Nanobody edits against a DUF4878 domain-containing protein

The target was a DUF4878 domain-containing protein from unclassified Deltaproteobacteria, or possibly one domain of it. The site was a largely helical surface that mixed hydrophobic side chains with charged ones.

Target sequence: MLFVALSCTRPQPYELEDPTEAAKVFLTALDYQAGEMVWEFLLPEDREVLEARKAEFDALTDGKIERKAWEFLSPGHIISSPAEYKGVTVDEGRSDGDNVVVVVELQDESTFDLPMVHKGARWYVDLPLESLSEQDSAKQRGM

Starting nanobody: EVQLVESGGGVVQPGGSLRLSCVASRINIGFYIMAWYRQTPGNQRDWLATIFGDGSTYYADSVKGRFTVSRDNAKNTVYLQMNSLRPEDTALYYCRDIVFNYWGQGTLVTVSS

In silico complex, binder last:
Amino acid sequence: MLFVALSCTRPQPYELEDPTEAAKVFLTALDYQAGEMVWEFLLPEDREVLEARKAEFDALTDGKIERKAWEFLSPGHIISSPAEYKGVTVDEGRSDGDNVVVVVELQDESTFDLPMVHKGARWYVDLPLESLSEQDSAKQRGM
Amino acid sequence: EVQLVESGGGVVQPGGSLRLSCVASRINIGFYIMAWYRQTPGNQRDWLATIFGDGSTYYADSVKGRFTVSRDNAKNTVYLQMNSLRPEDTALYYCRDIVFNYWGQGTLVTVSS
């Protein structure tokens, strides 16, 4: 029963048990600009920052220009080479179960860290956007 | 830490042109959403132009047709080409990284009449 149920289900990429497999899907979605999939990997607080950037842009352009909130996330520093990444590994020294650092190796052998968080049976990418949101609130006039 | 440094400001006659530069450190600007703003004393910053990672550009009505935002990835630099300058374009000009909300310190443009 359980074996058959698992073989018949199609979990979402962010529901994958292995954080390295989830990371690979996220990186591929960034590379192909599959923004709806990228969005599914973002923490709620990071989504709020991008929605705020969209709202600001909509106000500046009188709503005449359609851009989705996820288009305000630039993918470039995560995938800098036209070639695919070489591999991903978990840095176990900086990981503690639900908080995982995935190290991404690029074709030029450089690396970058992709912090990930497991919450509510899914993986999220942990971007530092929430600290910038606090800075935005402090800077805005008429808050 | 990301740093944005504007340059290219100066004094120019009405009808003249200037090109402003915004040099970024520690990021590849080709993949970031960058914007130009300006500010006069006692006023909030006014949005002028935005360039997206895919190269799309957008402009405030007040500068559309006179100002052009562009980037040169080899130099890690975003530009604002300003043509047909008017005295009302006199301001402190800033570049901004939209997503992470970093601002430069600004470069002064004076259009003397």

Residues were numbered sequentially along each chain, without an antibody scheme. In the starting model, the binder's CDR1 lay against target F72, S74, G76 and H77, while CDR2 met target F57, I65, R67 and F72. CDR3 reached target R53, E56, F72, L129, L132 and D136, and the framework touched target E56, L60 and T61. All structures and effects described here came from computation, and none was measured experimentally.

The first mutant combined I33L in CDR1 with D54F in CDR2, and predicted binding was far weaker than for the starting design. Binder I33 had rested on target F72, and binder D54 had formed a salt bridge with target R67. Phenylalanine cannot supply that charge pairing, but no reliable pose emerged and neither edit was tested alone.

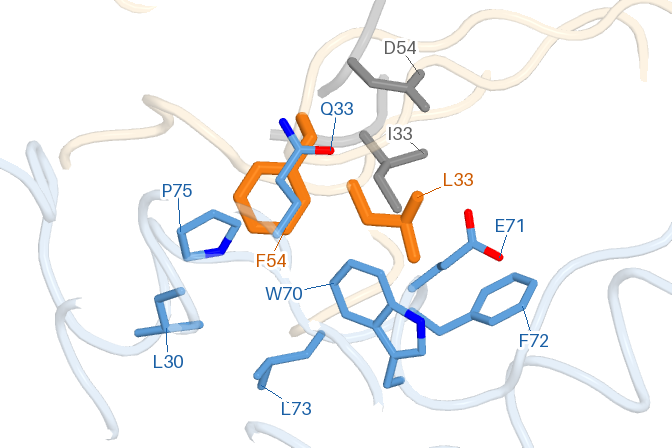
Binder edits I33L and D54F near target W70, F72 and L73, with old side chains in gray, new ones in orange and target residues in blue. These views use one predicted model apiece and draw its polar contacts as dashes; the text goes by what most predictions agree on, which may be fewer bonds.

D54Y with Y58K, both in CDR2, made predicted binding much weaker. Binder Y58 had lain against target F57, I65 and R67 and hydrogen-bonded to the arginine. Removing the aspartate and adding a lysine may have turned attraction to target R67 into repulsion, though the model could not place this mutant with confidence.

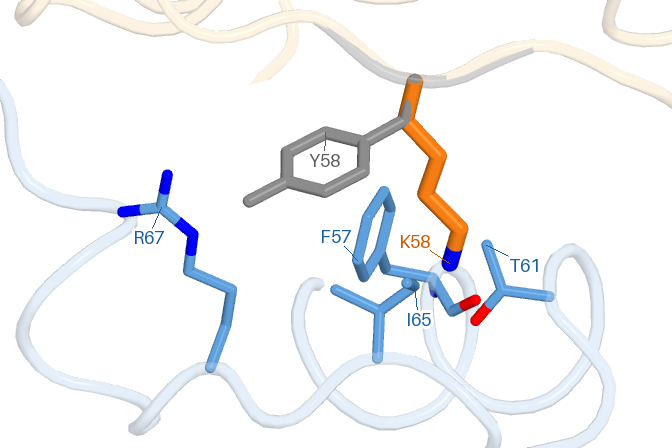
Y58K laid onto the earlier design's pose, with target F57, T61, I65 and R67.

With I29F in CDR1, predicted binding was stronger, and this mutant became the running best. Neither side chain made a steady contact with the target, and binder N101 stopped packing against target D136. The contacts did not explain the gain.

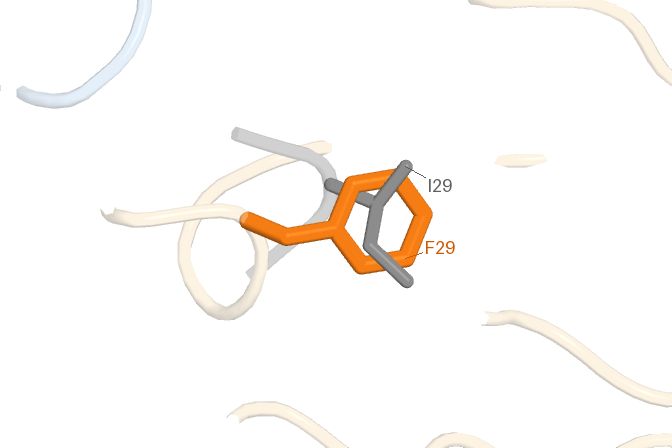
I29F in the binder, with no target residue close enough to be drawn.

Pairing Y32T in CDR1 with R96N in CDR3 gave weaker predicted binding than the running best. The tyrosine had covered target G76 and H77, whereas threonine only grazed target S74 and H77. Binder R96 had formed a salt bridge with target E56, despite sitting near the positive target R53, and asparagine made no lasting contact. The pose shifted and binder Y37 lost its hydrogen bond to target E56, so several losses could have contributed.

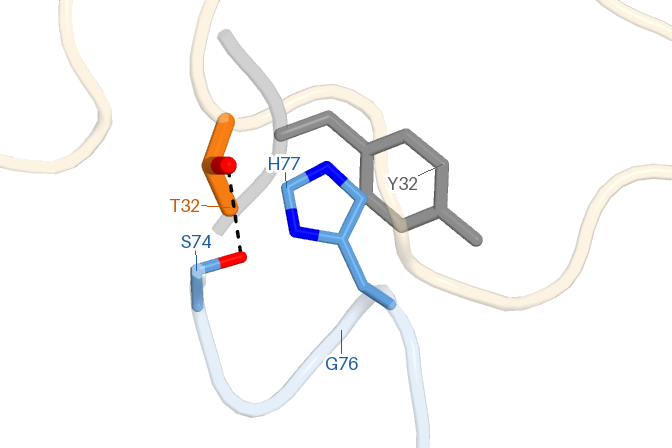
Y32T beside target S74, G76 and H77.

Y58H in CDR2 left predicted binding about the same and was not kept. Histidine stayed against target F57 and I65 but gave up the hydrogen bond to target R67. That bond therefore appeared dispensable, at least while a ring still filled the position.

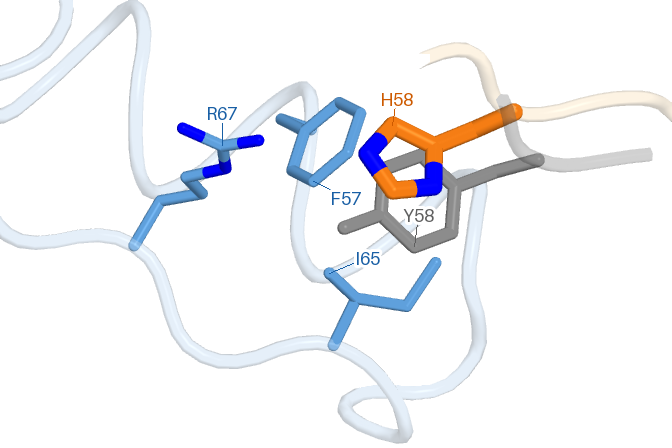
Y58H beside target F57, I65 and R67.

For Y32W with Y58L, predicted binding was weaker. In CDR1, the bulkier tryptophan lost the packing against target G76 and H77 and merely brushed target S74. In CDR2, leucine kept target F57, traded target I65 for T61 and could not hydrogen-bond to target R67. A poorer fit at either position could have been responsible.

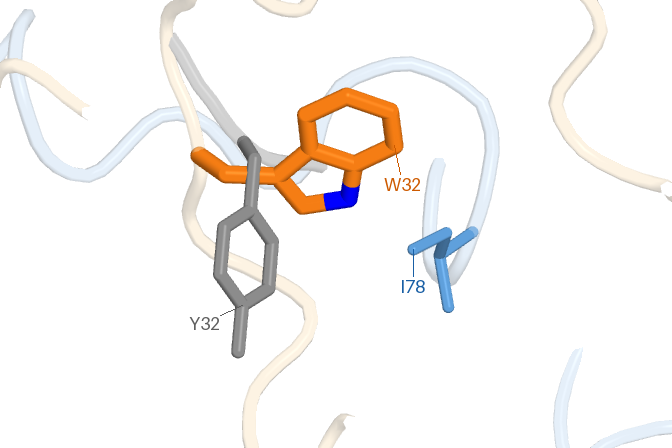
Y32W near target I78, with the old binder laid onto the new pose.

The single CDR2 edit F52K made predicted binding far weaker. The phenylalanine had sat among target F57, R67 and F72, and the mutant had no dependable pose. Lysine probably suited this spot poorly because it removed an aromatic surface and brought a positive charge next to an arginine.

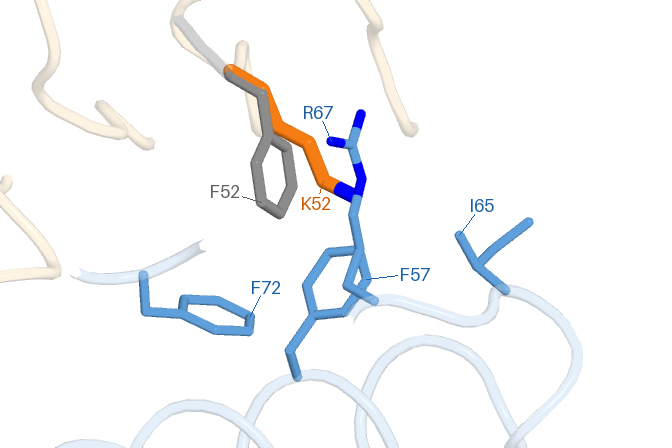
F52K laid onto the earlier design's pose, with target F57, I65, R67 and F72.

Y32E in CDR1 and S56N in CDR2 together left predicted binding essentially unchanged, and neither was carried forward. Glutamate still touched target H77 but no longer G76, while asparagine only skimmed target R67, to which the serine had hydrogen-bonded. Neither original side chain seemed essential, although opposing effects could have cancelled.

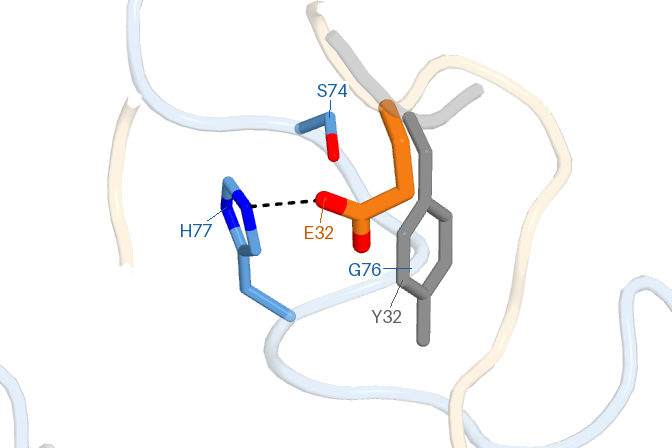
Y32E beside target S74, G76 and H77.

When F31A in CDR1 was combined with D54A in CDR2, predicted binding was much weaker. No trustworthy pose was found. Binder F31 had made only glancing contact with target G76, so losing the salt bridge from binder D54 to target R67 was the likelier cause, though the pair did not prove it.

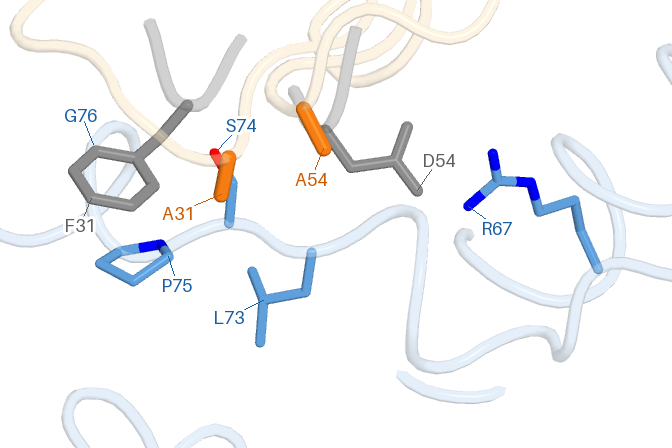
F31A and D54A laid onto the earlier design's pose, with target R67, S74 and G76.

Y58R in CDR2 with I98V in CDR3 produced far weaker predicted binding. Binder Y58 had contacted target F57, I65 and R67, and binder I98 had held target R53 through packing and a backbone hydrogen bond. The new arginine may have repelled target R67, and valine offered less surface for packing, but the pose was too uncertain to check either idea.

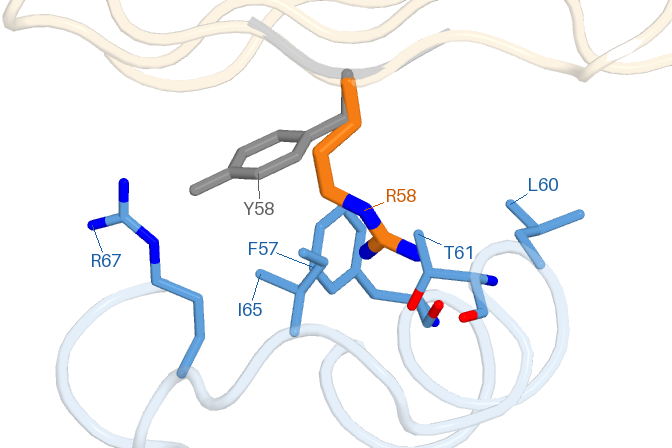
Y58R laid onto the earlier design's pose, with target F57, I65 and R67.

The CDR3 edits N101E and Y102E made predicted binding weaker. In the running best, binder N101 had hydrogen-bonded to target D136. Glutamate there touched target L132 but put a negative charge near that aspartate, a plausible penalty. Binder position 102 had no steady contact before or after, and binder V99 lost its contact with target F72.

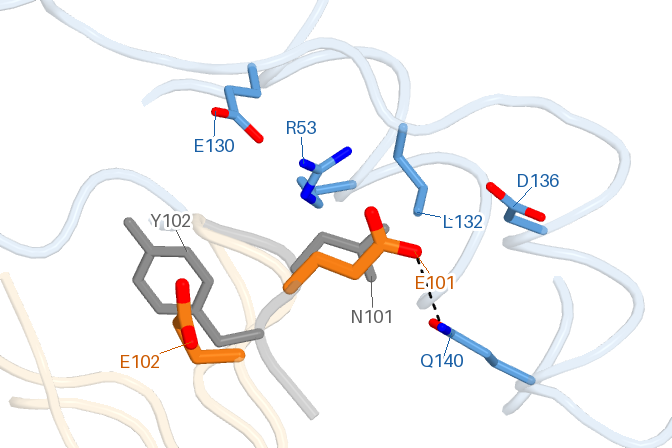
N101E and Y102E with target R53, L132 and D136.

With Y32T in CDR1 and F100A in CDR3, predicted binding was far weaker. Binder F100 had leaned on target H77 and L129, but alanine scarcely reached H77, and the threonine left target G76 and H77 for a faint touch on S74. The pose shifted, adding packing by binder W47, Y58 and V99 but breaking the hydrogen bond from binder Y37 to target E56. The added contacts apparently did not make up for the missing rings.

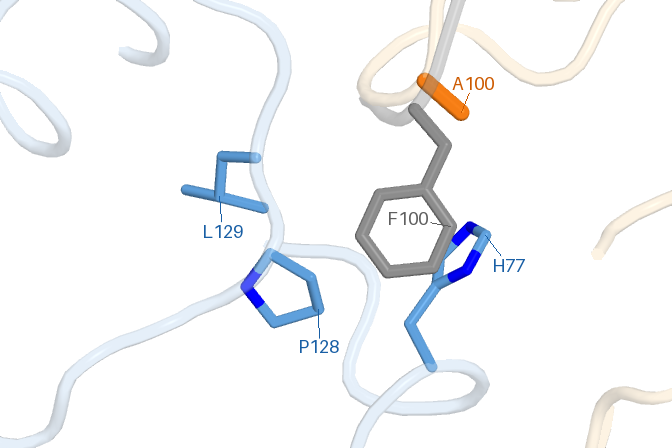
F100A beside target H77, P128 and L129.

F29I and Y32H, both in CDR1, gave stronger predicted binding and made a new running best. Binder position 29 still had no steady contact. In a shifted pose, histidine kept the packing against target G76 and H77 and added hydrogen bonds to their backbone, which its compact ring and ring nitrogens probably allowed. Because F29I restored the original residue, this mutant differed from the start only by Y32H, so the gain over the start belonged to the histidine.

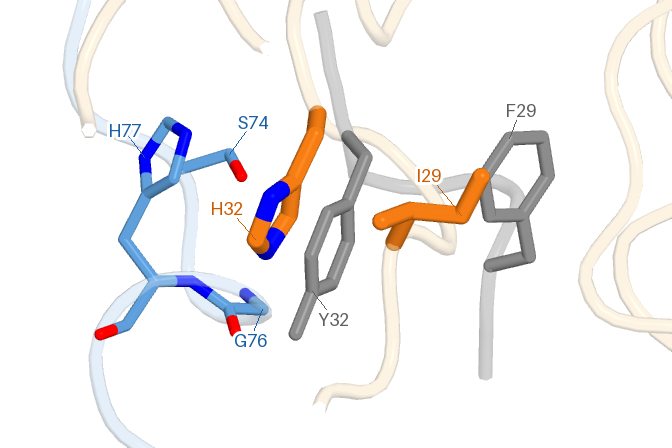
F29I and Y32H with target S74, G76 and H77.

Combining F52Y in CDR2 with I98R in CDR3 left predicted binding much weaker than for the new running best. The mutant could not be placed reliably. The added hydroxyl may have crowded the space that binder F52 had filled among target F57, R67 and F72. Alternatively, the arginine may have been repelled by target R53, against which binder I98 had rested.

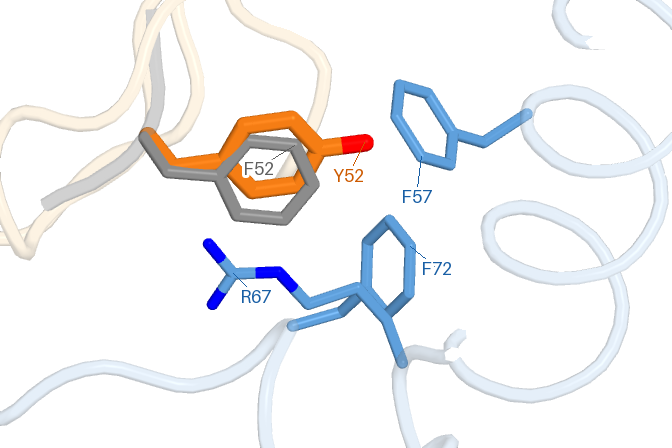
F52Y laid onto the earlier design's pose, with target F57, R67 and F72.

F100G alone, in CDR3, gave weaker predicted binding. The ring had covered target H77, P128 and L129, and glycine held none of them steadily. This suggested that the largely nonpolar patch needed a substantial side chain, although extra loop flexibility may also have mattered.

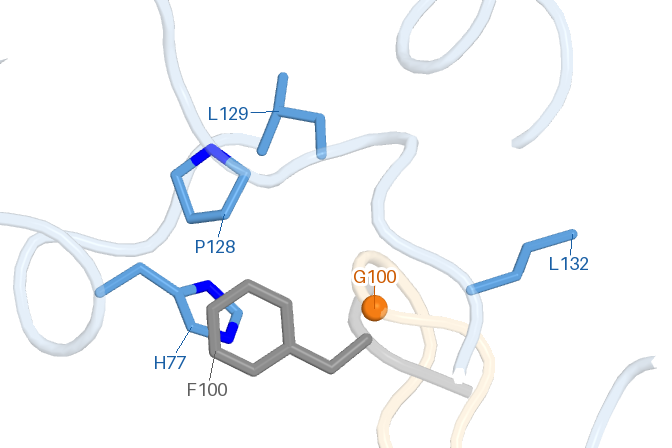
F100G with target H77, P128, L129 and L132.

For T50Y in CDR2 with N101L in CDR3, predicted binding was weaker. Tyrosine kept target F57 and added L60, while leucine kept target R53 and added S133 and D136. However, binder H32 lost its hydrogen bond to the backbone of target H77, and binder V99 came away from target L50. The new side chains may have gained local contact at the expense of the wider fit.

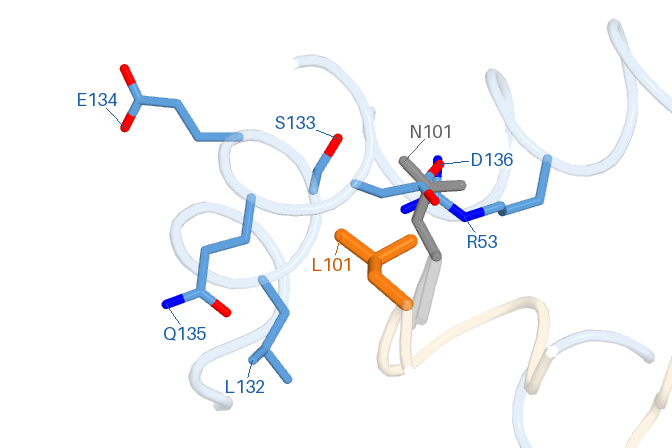
N101L with target R53, S133 and D136.

I98Y and V99L, neighbours in CDR3, made predicted binding stronger, and both were kept. Tyrosine retained the isoleucine's packing and backbone hydrogen bond with target R53, added hydrogen bonds to the backbone of target R53 and F57, and spread onto target E56 and F72. Leucine kept target L50 and H77, exchanged target F72 for L73 and L129, and bonded to target R53 through its own backbone. Elsewhere, binder N28 stopped packing against target S80, and hydrogen bonds were lost from binder H32 to target H77 and from binder Y37 to target E56. Fuller coverage by CDR3 probably outweighed these losses, but neither edit could be credited alone.

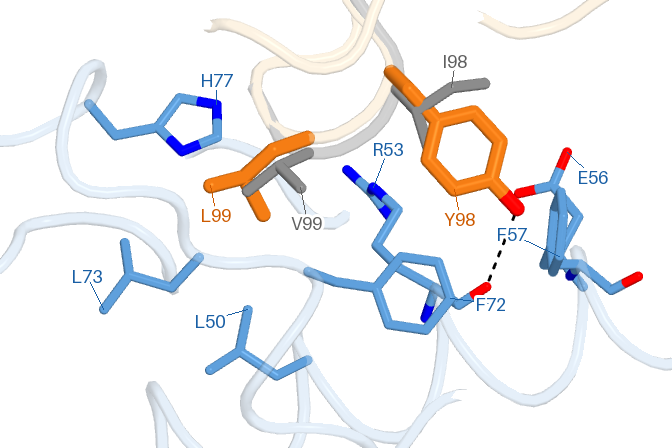
I98Y and V99L with target L50, R53, E56, F57, F72, L73 and H77.

This mutant was the best design overall, differing from the start by Y32H, I98Y and V99L. Its predicted binding was far stronger than that of the starting design, and its interface was modelled with confidence.

Final nanobody: EVQLVESGGGVVQPGGSLRLSCVASRINIGFHIMAWYRQTPGNQRDWLATIFGDGSTYYADSVKGRFTVSRDNAKNTVYLQMNSLRPEDTALYYCRDYLFNYWGQGTLVTVSS

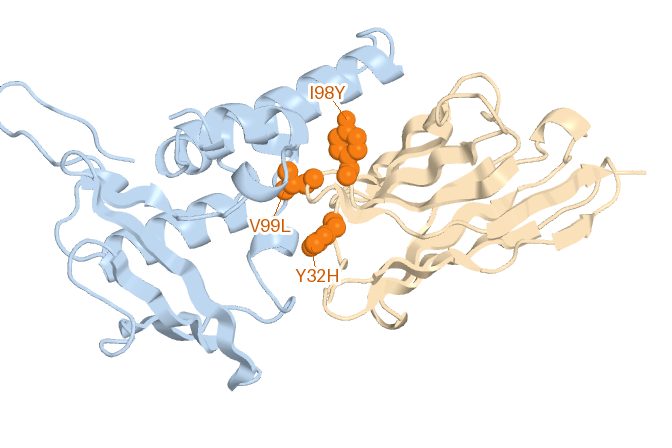
The whole final complex, with the target in pale blue, the binder in pale orange and side chains that differ from the start as orange spheres.

In CDR2, the predictions favored phenylalanine at binder position 52, among target F57, R67 and F72, and a ring at binder 58 against target F57 and I65, where tyrosine and histidine did about equally well. They also appeared to favor aspartate at binder 54 opposite target R67, although it was only ever replaced alongside another edit. In CDR1, they favored histidine at binder 32, bonding to the backbone of target G76.

In CDR3, the predictions favored tyrosine at binder 98 together with leucine at 99, covering target R53 and the hydrophobic residues around it, and phenylalanine at 100 over target H77 and L129. The best design also kept the salt bridge from binder R96 to target E56 and the untested framework contact of binder W47 with target L60 and T61. The predictions argued against shrinking binder 100, putting a positive charge at binder 52 or, on the less certain evidence of paired edits, placing new like charges next to target R67, R53 or D136.